The target is a response regulator from the Alteromonas/Salinimonas group.

Target sequence: MSFTVLVCDDSAIARKMAIRSLPAALQNNVVQAADGQQALSILSAQRIDLLLLDLTMPVLDGVGVLESIRQHMHEVFVLVISGDIQPHMQQKIRQFNVLGFLPKPVCTTRMSYTLSQYGLY

Starting binder sequence: QEIEIFPIDPQAVVFMFRRFARYVRAGGSSSEAEHHASRILRRLLEHLRKAKDEDPEFLAGIKEDLREVAKQLVDYAYPNAEYFRAILEILE

Here is the predicted structure of the unmutated complex.
Amino acid sequence: MSFTVLVCDDSAIARKMAIRSLPAALQNNVVQAADGQQALSILSAQRIDLLLLDLTMPVLDGVGVLESIRQHMHEVFVLVISGDIQPHMQQKIRQFNVLGFLPKPVCTTRMSYTLSQYGLY
Amino acid sequence: QEIEIFPIDPQAVVFMFRRFARYVRAGGSSSEAEHHASRILRRLLEHLRKAKDEDPEFLAGIKEDLREVAKQLVDYAYPNAEYFRAILEILE
Repeated sequence: MSFTVLVCDDSAIARKMAIRSLPAALQNNVVQAADGQQALSILSAQRIDLLLLDLTMPVLDGVGVLESIRQHMHEVFVLVISGDIQPHMQQKIRQFNVLGFLPKPVCTTRMSYTLSQYGLY
Repeated sequence: QEIEIFPIDPQAVVFMFRRFARYVRAGGSSSEAEHHASRILRRLLEHLRKAKDEDPEFLAGIKEDLREVAKQLVDYAYPNAEYFRAILEILE
């Protein structure tokens, strides 16, 4: 039994940074997606325990991913990571029952604290 | 700039317990698995105790869902029985 993390961001560097911000124990089973559509395909094809989700992506943005997760009732913890911290967007994200909202670049301490609140680390 | 960690969501607490139950029912009883399960139960108990004392509507909103998960575990023996027992007492 493993804990699987999906990292969804259109920047390969951003995905690598997000992976490195995870506690070491969670870095062993990570799947990557370059856009929201890839993320949804992965969520449909396998069990994902934690989604690290960027909001600003081509094809399907992060809000579109959140709407699909809610519509299809996927059981996945979502942590939003974004460089765009606008109050309106933060309020919109809260309606989707995400664990939280972390700005880029992701702080390892903040990542670990958030995950520990839910027993995920 | 504002960094916000949301207050813990009541449905996330249910999700924590469901994840624990799925893990246990799948037969994950290795040493690593037991440590992970222990962290989940401990954090779950902490959230439930806080809710019982400070936010009864939080607890009331998820109590039946948590009871349904607990029914799947009635006969399970595991190393952290004290955390599980304390959780069951809150769910009464």

All structures and effects described here come from computation, not from experiment.

The starting binder is the first template, the design against which a variant is compared. It has no reliable placement on the target, so Ala26, in its first helix, has no known partner. Does Ala26 to Glu strengthen or weaken the complex? It is predicted to weaken it. The variant also lacks a reliable placement, so no contacts explain the loss.

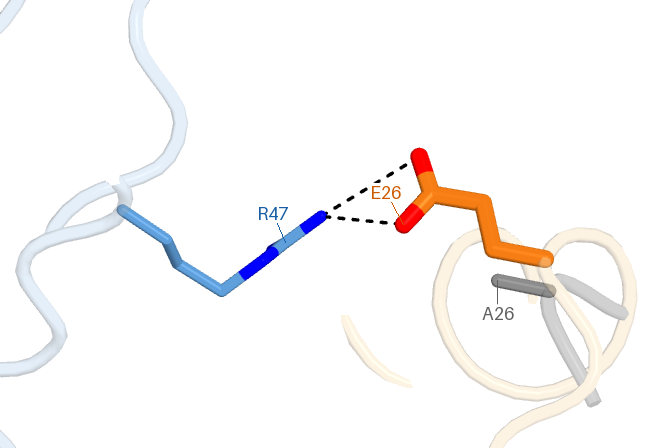
Ala26 to Glu near target Arg47, with the old binder laid onto the new pose, the old side chain gray, the new one orange and target residues blue. Here and below, any dashes link polar atoms that lie close in one sampled model; only those that persist from model to model count as bonds in the text.

Binder Gln1, in a loop, and Met16 and Arg22, in the first helix, likewise have no assignable contacts. Is there any binding benefit from Gln1 to Arg, Met16 to Lys and Arg22 to Ala together? None: the set is a predicted liability. The binding mode remains uncertain, and no single change can be blamed.

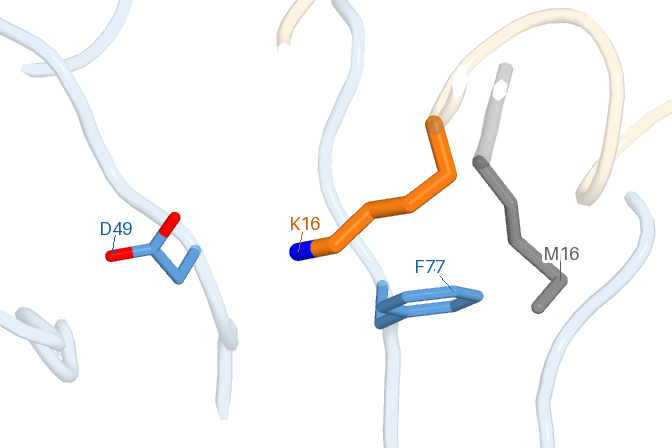
Met16 to Lys near target Asp49 and Phe77, with the old binder laid onto the new pose.

Binder Tyr23 lies in the first helix, also without a known partner. Is Tyr23 to Asp a gain-of-affinity substitution? Yes, predicted affinity improves greatly, and this variant becomes the template. The binder now takes a defined position, with Asp23 forming a salt bridge to target Arg47. An acid beside that positive charge plausibly helps settle the complex.

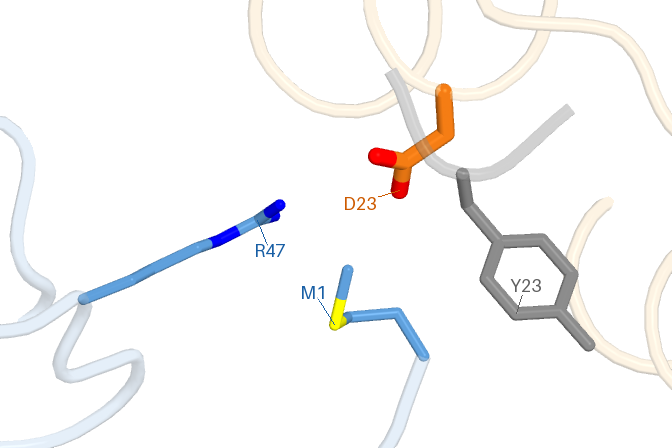
Tyr23 to Asp with target Met1 and Arg47.

The binder's loop residue Phe6 rests against target Arg94, Val98, Leu99, Gly100 and Phe101. Its Ala12, in the first helix, touches target Tyr118, while its Arg43, in the second, lies against target Ser116 and Gln117 and hydrogen-bonds to the Ser116 backbone. Is a variant with Phe6 to Leu, Ala12 to Tyr and Arg43 to Ile worth synthesizing for tighter binding? No, it is predicted to bind far worse, and the defined position is lost. Leucine may fill its patch poorly, tyrosine may be too large, and isoleucine has no side-chain hydrogen-bond donor, but these effects cannot be separated.

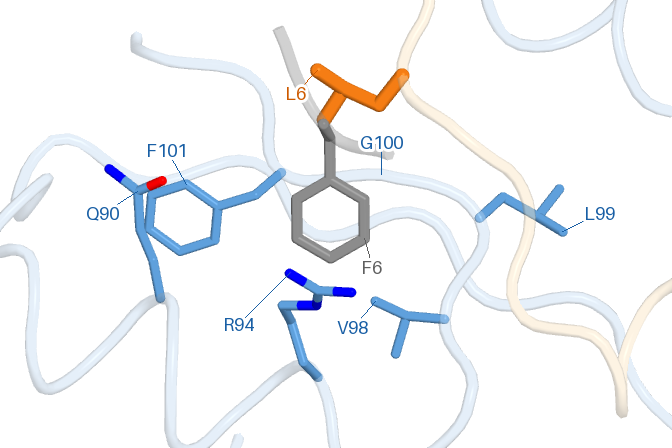
Phe6 to Leu near target Arg94 and Val98 through Phe101, with the variant laid onto the earlier pose.

Binder Arg43 reaches target Ser116 and Gln117. Does Arg43 to Thr alone strengthen or weaken the complex? It weakens it in the model. Thr43 touches target Tyr118 instead, and the hydrogen bond to the Ser116 backbone disappears. Threonine is probably too short to reach that carbonyl.

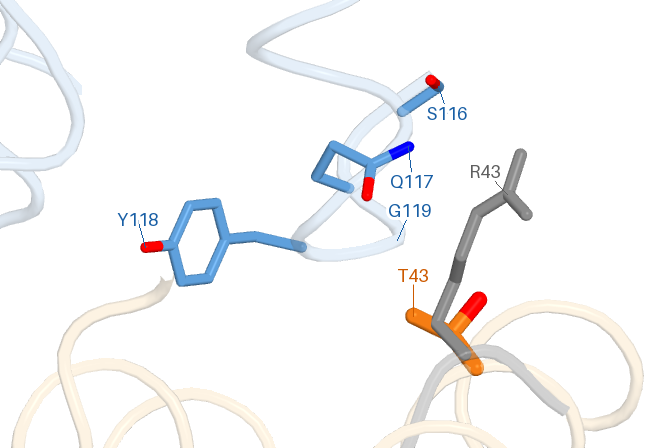
Arg43 to Thr with target Ser116 through Gly119.

Phe15, in the binder's first helix, lies against target Glu75, Val76 and Phe77. Is there any binding benefit from Phe15 to Leu? Yes, a predicted benefit, and the change joins Asp23 in the template. Leu15 keeps the same neighbors, although binder Arg22 loses a salt bridge to target Glu75. The contacts do not explain the gain, but a smaller hydrophobic side chain may fit more comfortably.

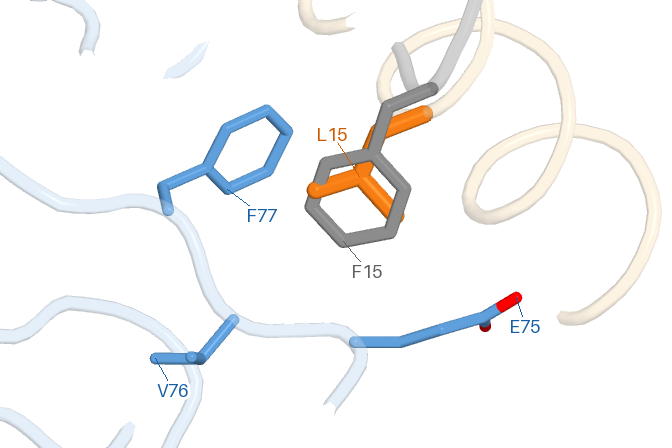
Phe15 to Leu with target Glu75, Val76 and Phe77.

Ile40, in the binder's second helix, sits against target Gly119. Is Ile40 to Leu a gain-of-affinity substitution? No, it sharply reduces predicted affinity, and the binder no longer docks convincingly. The two side chains are equal in size but branch at different points, so shape may matter where the helix meets a glycine's exposed backbone.

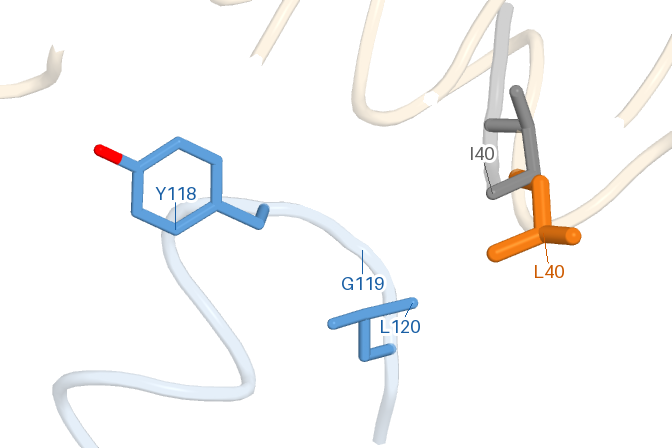
Ile40 to Leu with target Tyr118, Gly119 and Leu120.

Further along that helix, binder His47 hydrogen-bonds to the backbone of target Gln117. Is the His47 to Phe variant worth making for tighter binding? No, its expected binding is much poorer, with no dependable placement. Phenylalanine keeps a ring but lacks histidine's nitrogens, which suggests that the hydrogen bond matters.

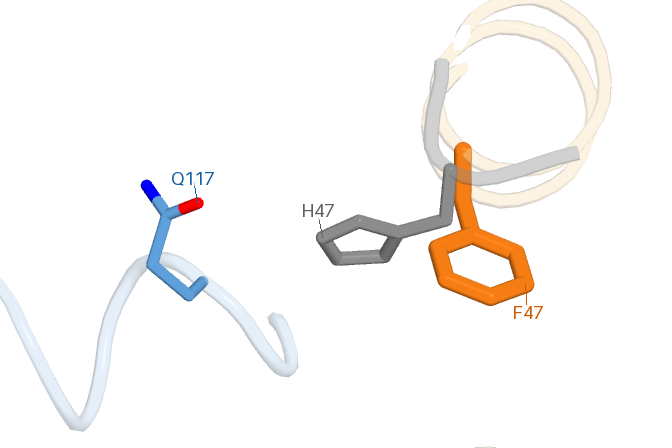
His47 to Phe near target Gln117, with the variant laid onto the earlier pose.

Arg18, in the binder's first helix, only grazes target Glu75. Does Arg18 to Lys strengthen or weaken the complex? It is predicted to do neither, so the template keeps arginine. Lys18 forms a salt bridge with Glu75, but such a pair may earn little when water competes for both charges.

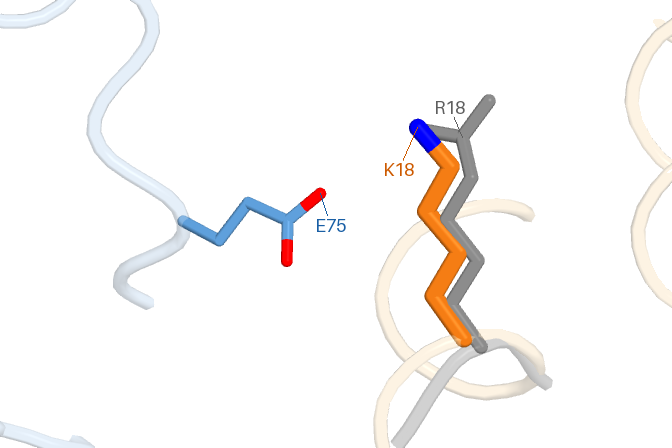
Arg18 to Lys with target Glu75.

The binder's loop residue Ile8 contacts target Gln117 and Tyr118. In the binder's second helix, Ile40 meets target Gly119, and Leu45 has no lasting contact with the target. Is there any binding benefit from Ile8 to Pro, Ile40 to Leu and Leu45 to Ala? None: together they are a large predicted liability, leaving the binding mode unresolved. Leu40 is already very costly alone, so this says little about the other two changes.

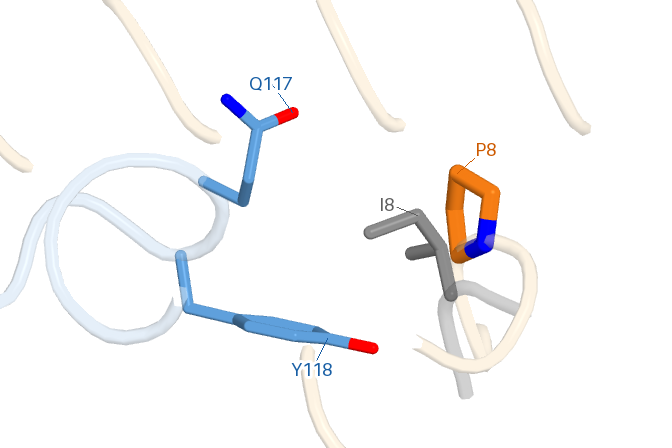
Ile8 to Pro with target Gln117 and Tyr118.

Binder Phe6 covers target Arg94 and the stretch from Val98 to Phe101. Is Phe6 to Met a gain-of-affinity substitution? No, computed affinity is essentially unchanged, and phenylalanine stays. Met6 keeps these neighbors except Leu99. A long, flexible hydrophobic side chain can apparently stand in for the ring.

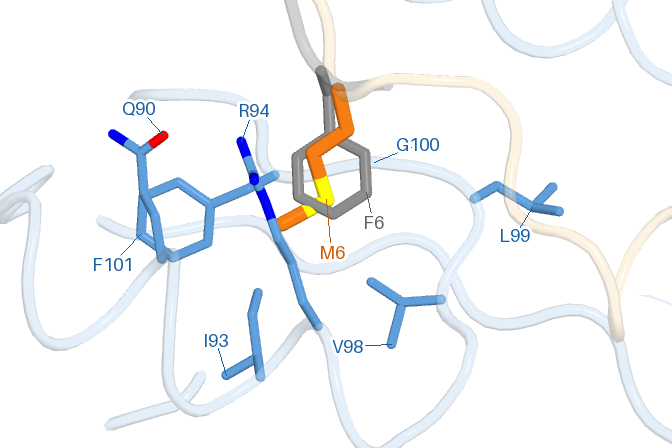
Phe6 to Met with target Arg94 and Val98 through Phe101.

With binder Phe6 still on that patch, is the Phe6 to Tyr variant worth synthesizing for tighter binding? Probably not; predicted binding looks about the same, and the template is unchanged. Tyr6 touches the same target residues as phenylalanine. The ring seems to do the work, while the hydroxyl is tolerated without finding a hydrogen-bond partner on the target.

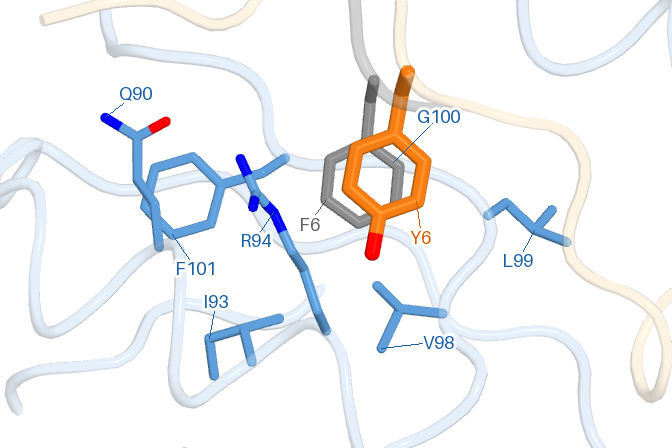
Phe6 to Tyr with target Arg94 and Val98 through Phe101.

Binder Leu15 nestles against target Glu75, Val76 and Phe77. Does Leu15 to Tyr strengthen or weaken the complex? It greatly weakens the modelled complex, and no clear binding position survives. Since leucine outperforms phenylalanine here, the still larger tyrosine may crowd the site or bury its hydroxyl unfavorably.

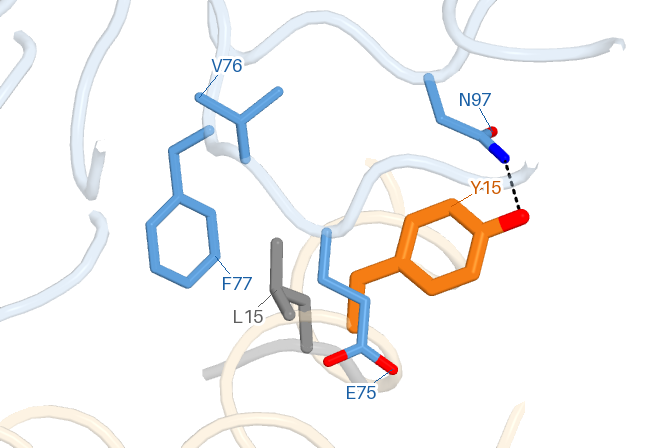
Leu15 to Tyr with target Glu75, Val76, Phe77 and Asn97.

The binder's loop residue Ile3 brushes target Arg110, its Leu15 contacts target Glu75 through Phe77, and its His36, in the second helix, just reaches target Gly119. Is there any binding benefit from Ile3 to Pro, Leu15 to Ala and His36 to Phe? None, and the predicted loss is large. The placement becomes uncertain. Alanine could leave a gap at position 15, but any of the three changes may contribute.

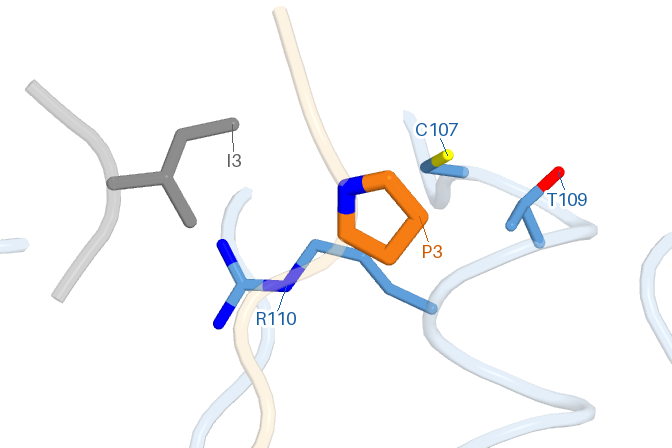
Ile3 to Pro near target Cys107, Thr109 and Arg110, with the variant laid onto the earlier pose.

The binder's loop residue Asp9 hydrogen-bonds to target Asn97 and, through a backbone interaction, to target Tyr118. Its Leu15 meets target Glu75 through Phe77. Its Arg19, in the first helix, lies on target Phe77 and forms a salt bridge with target Asp49, close to the like charge of target Arg47. Do Asp9 to Met, Leu15 to Ile and Arg19 to Leu give a gain of affinity? No, predicted affinity falls steeply, and the docking becomes unreliable. Two polar partners are removed and the branching at position 15 shifts, so the cause cannot be isolated.

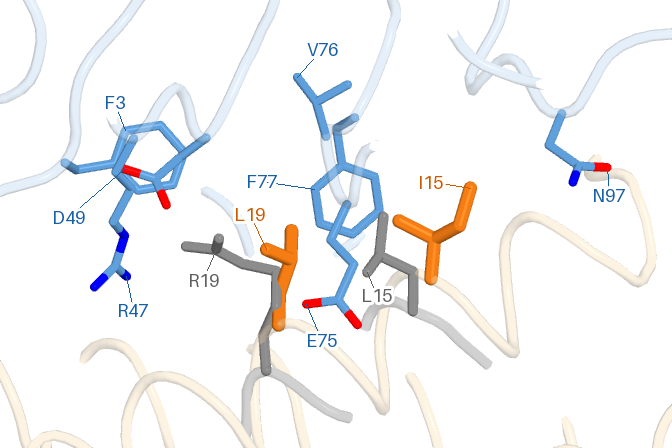
Arg19 to Leu and Leu15 to Ile with target Arg47, Asp49 and Glu75 through Phe77.

Binder Arg22 sits near the like charge of target Arg47. Is the Arg22 to Ala variant worth making for tighter binding? Probably not; binding is predicted to stay about level, so arginine remains. Ala22 makes no persistent contact with the target. Any repulsion it relieves is presumably small or offset by other effects.

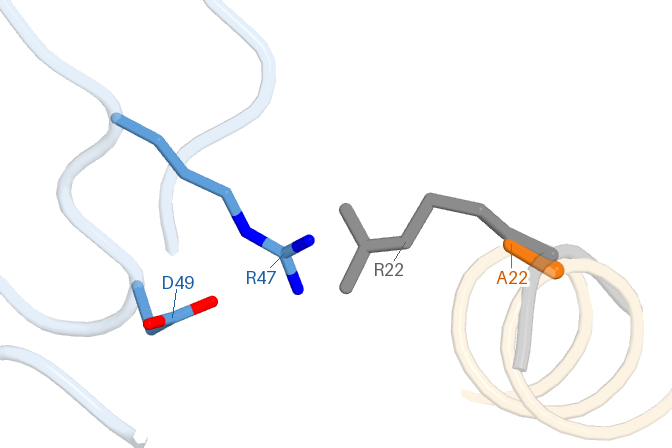
Arg22 to Ala with target Arg47 and Asp49.

Binder Arg19 pairs with target Asp49 and leans on target Phe77. Does Arg19 to Gln alone strengthen or weaken the complex? It is predicted to weaken it severely, leaving no trustworthy placement. The shorter, neutral glutamine cannot keep the salt bridge and probably offers too little packing in return.

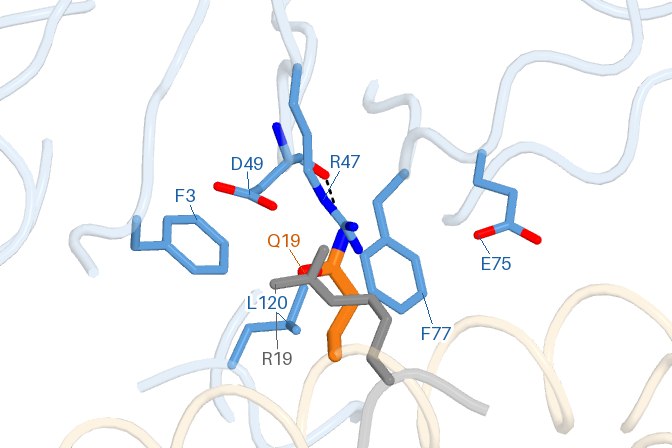
Arg19 to Gln with target Phe3, Arg47, Asp49 and Phe77.

Binder Ala12 rests on target Tyr118. Is there any binding benefit from Ala12 to Ser? No benefit and no harm are predicted, and alanine stays. Ser12 still touches Tyr118, probably because it is nearly as small. Elsewhere, binder Arg22 regains its salt bridge to target Glu75 while binder Asp9 loses its hydrogen bond to target Asn97, shifts that may cancel.

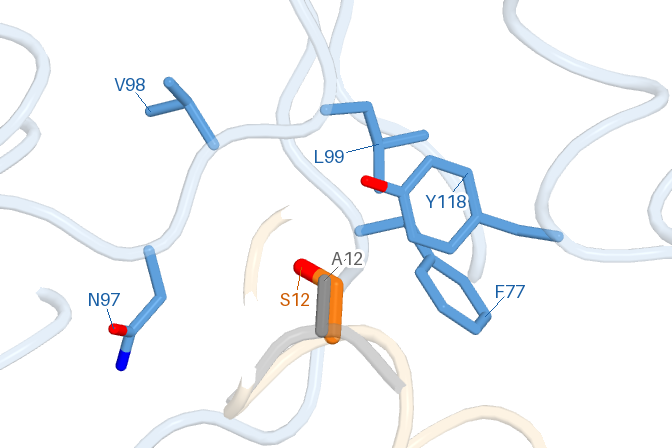
Ala12 to Ser with target Phe77, Asn97 and Tyr118.

Binder Arg19 contacts target Asp49 and Phe77, near target Arg47. In this template, binder Asp23 only skims target Met1 and Arg47, and binder His36 is marginally in contact with target Gly119. Do Arg19 to Tyr, Asp23 to Tyr and His36 to Arg give a gain of affinity? Yes, predicted affinity improves, and all three are carried forward. Tyr19 lies against target Met1, Phe3 and Phe77, Tyr23 against Met1, and Arg36 against Phe3. Binder Arg22, Ile40 and Arg43 also gain contact with target Arg47, Leu120 and Gly119, respectively. Broader packing on these hydrophobic residues plausibly outweighs Arg19's lost salt bridge, though no single change can take the credit. The return of Tyr23 shows that the value of Asp23 depends on its context.

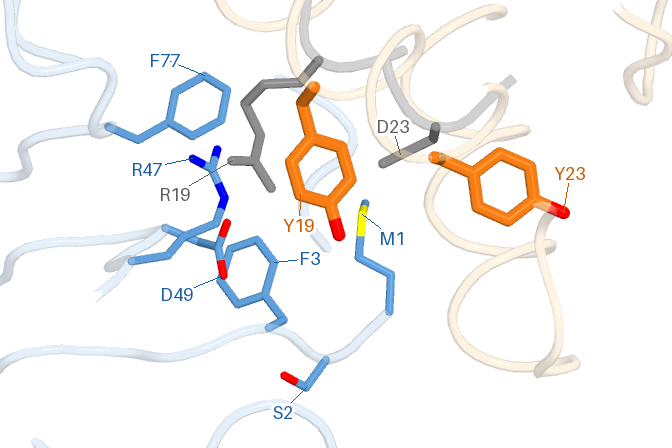
Arg19 to Tyr and Asp23 to Tyr with target Met1, Phe3, Arg47, Asp49 and Phe77.

That variant is the best design overall, with a confidently modelled interface and far better predicted binding than the start. Its net changes are Phe15 to Leu, Arg19 to Tyr and His36 to Arg.

Final binder sequence: QEIEIFPIDPQAVVLMFRYFARYVRAGGSSSEAEHRASRILRRLLEHLRKAKDEDPEFLAGIKEDLREVAKQLVDYAYPNAEYFRAILEILE

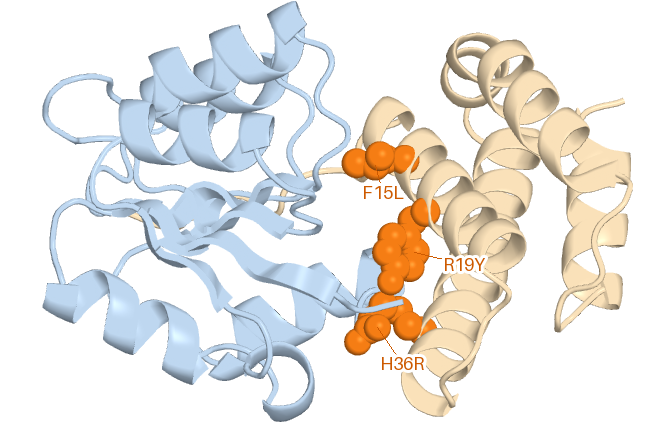
The final complex, with the target pale blue, the binder pale orange and side chains that differ from the start as orange spheres.

The predictions favor a binder that covers the target's hydrophobic patches with well-fitted side chains. Binder position 6 accepts Phe, Tyr or Met against target Arg94 through Phe101. Position 12 takes a small residue, Ala or Ser, against target Tyr118. Position 15 prefers Leu beside target Val76 and Phe77, and position 40 prefers Ile against target Gly119. Position 19 suits a large side chain: either Arg reaching target Asp49 or, alongside Tyr23 and Arg36, Tyr covering target Met1, Phe3 and Phe77.

They also favor hydrogen-bond donors aimed at the target's backbone, with binder Arg43 reaching Ser116 and binder His47 reaching Gln117. In the final model, binder Arg39 adds backbone bonds to target Gly119 and Tyr121, and binder Glu4, Asp9 and Arg22 pair with target Arg94, Asn97 and Asp49, though the value of these contacts is untested in that design.

The changes to avoid, by prediction, are Tyr at binder position 15, Gln at 19, Leu at 40, Thr at 43 and Phe at 47. Swapping Arg18 for Lys or Arg22 for Ala makes little computed difference, so the predictions favor attending first to close fit and backbone hydrogen bonds.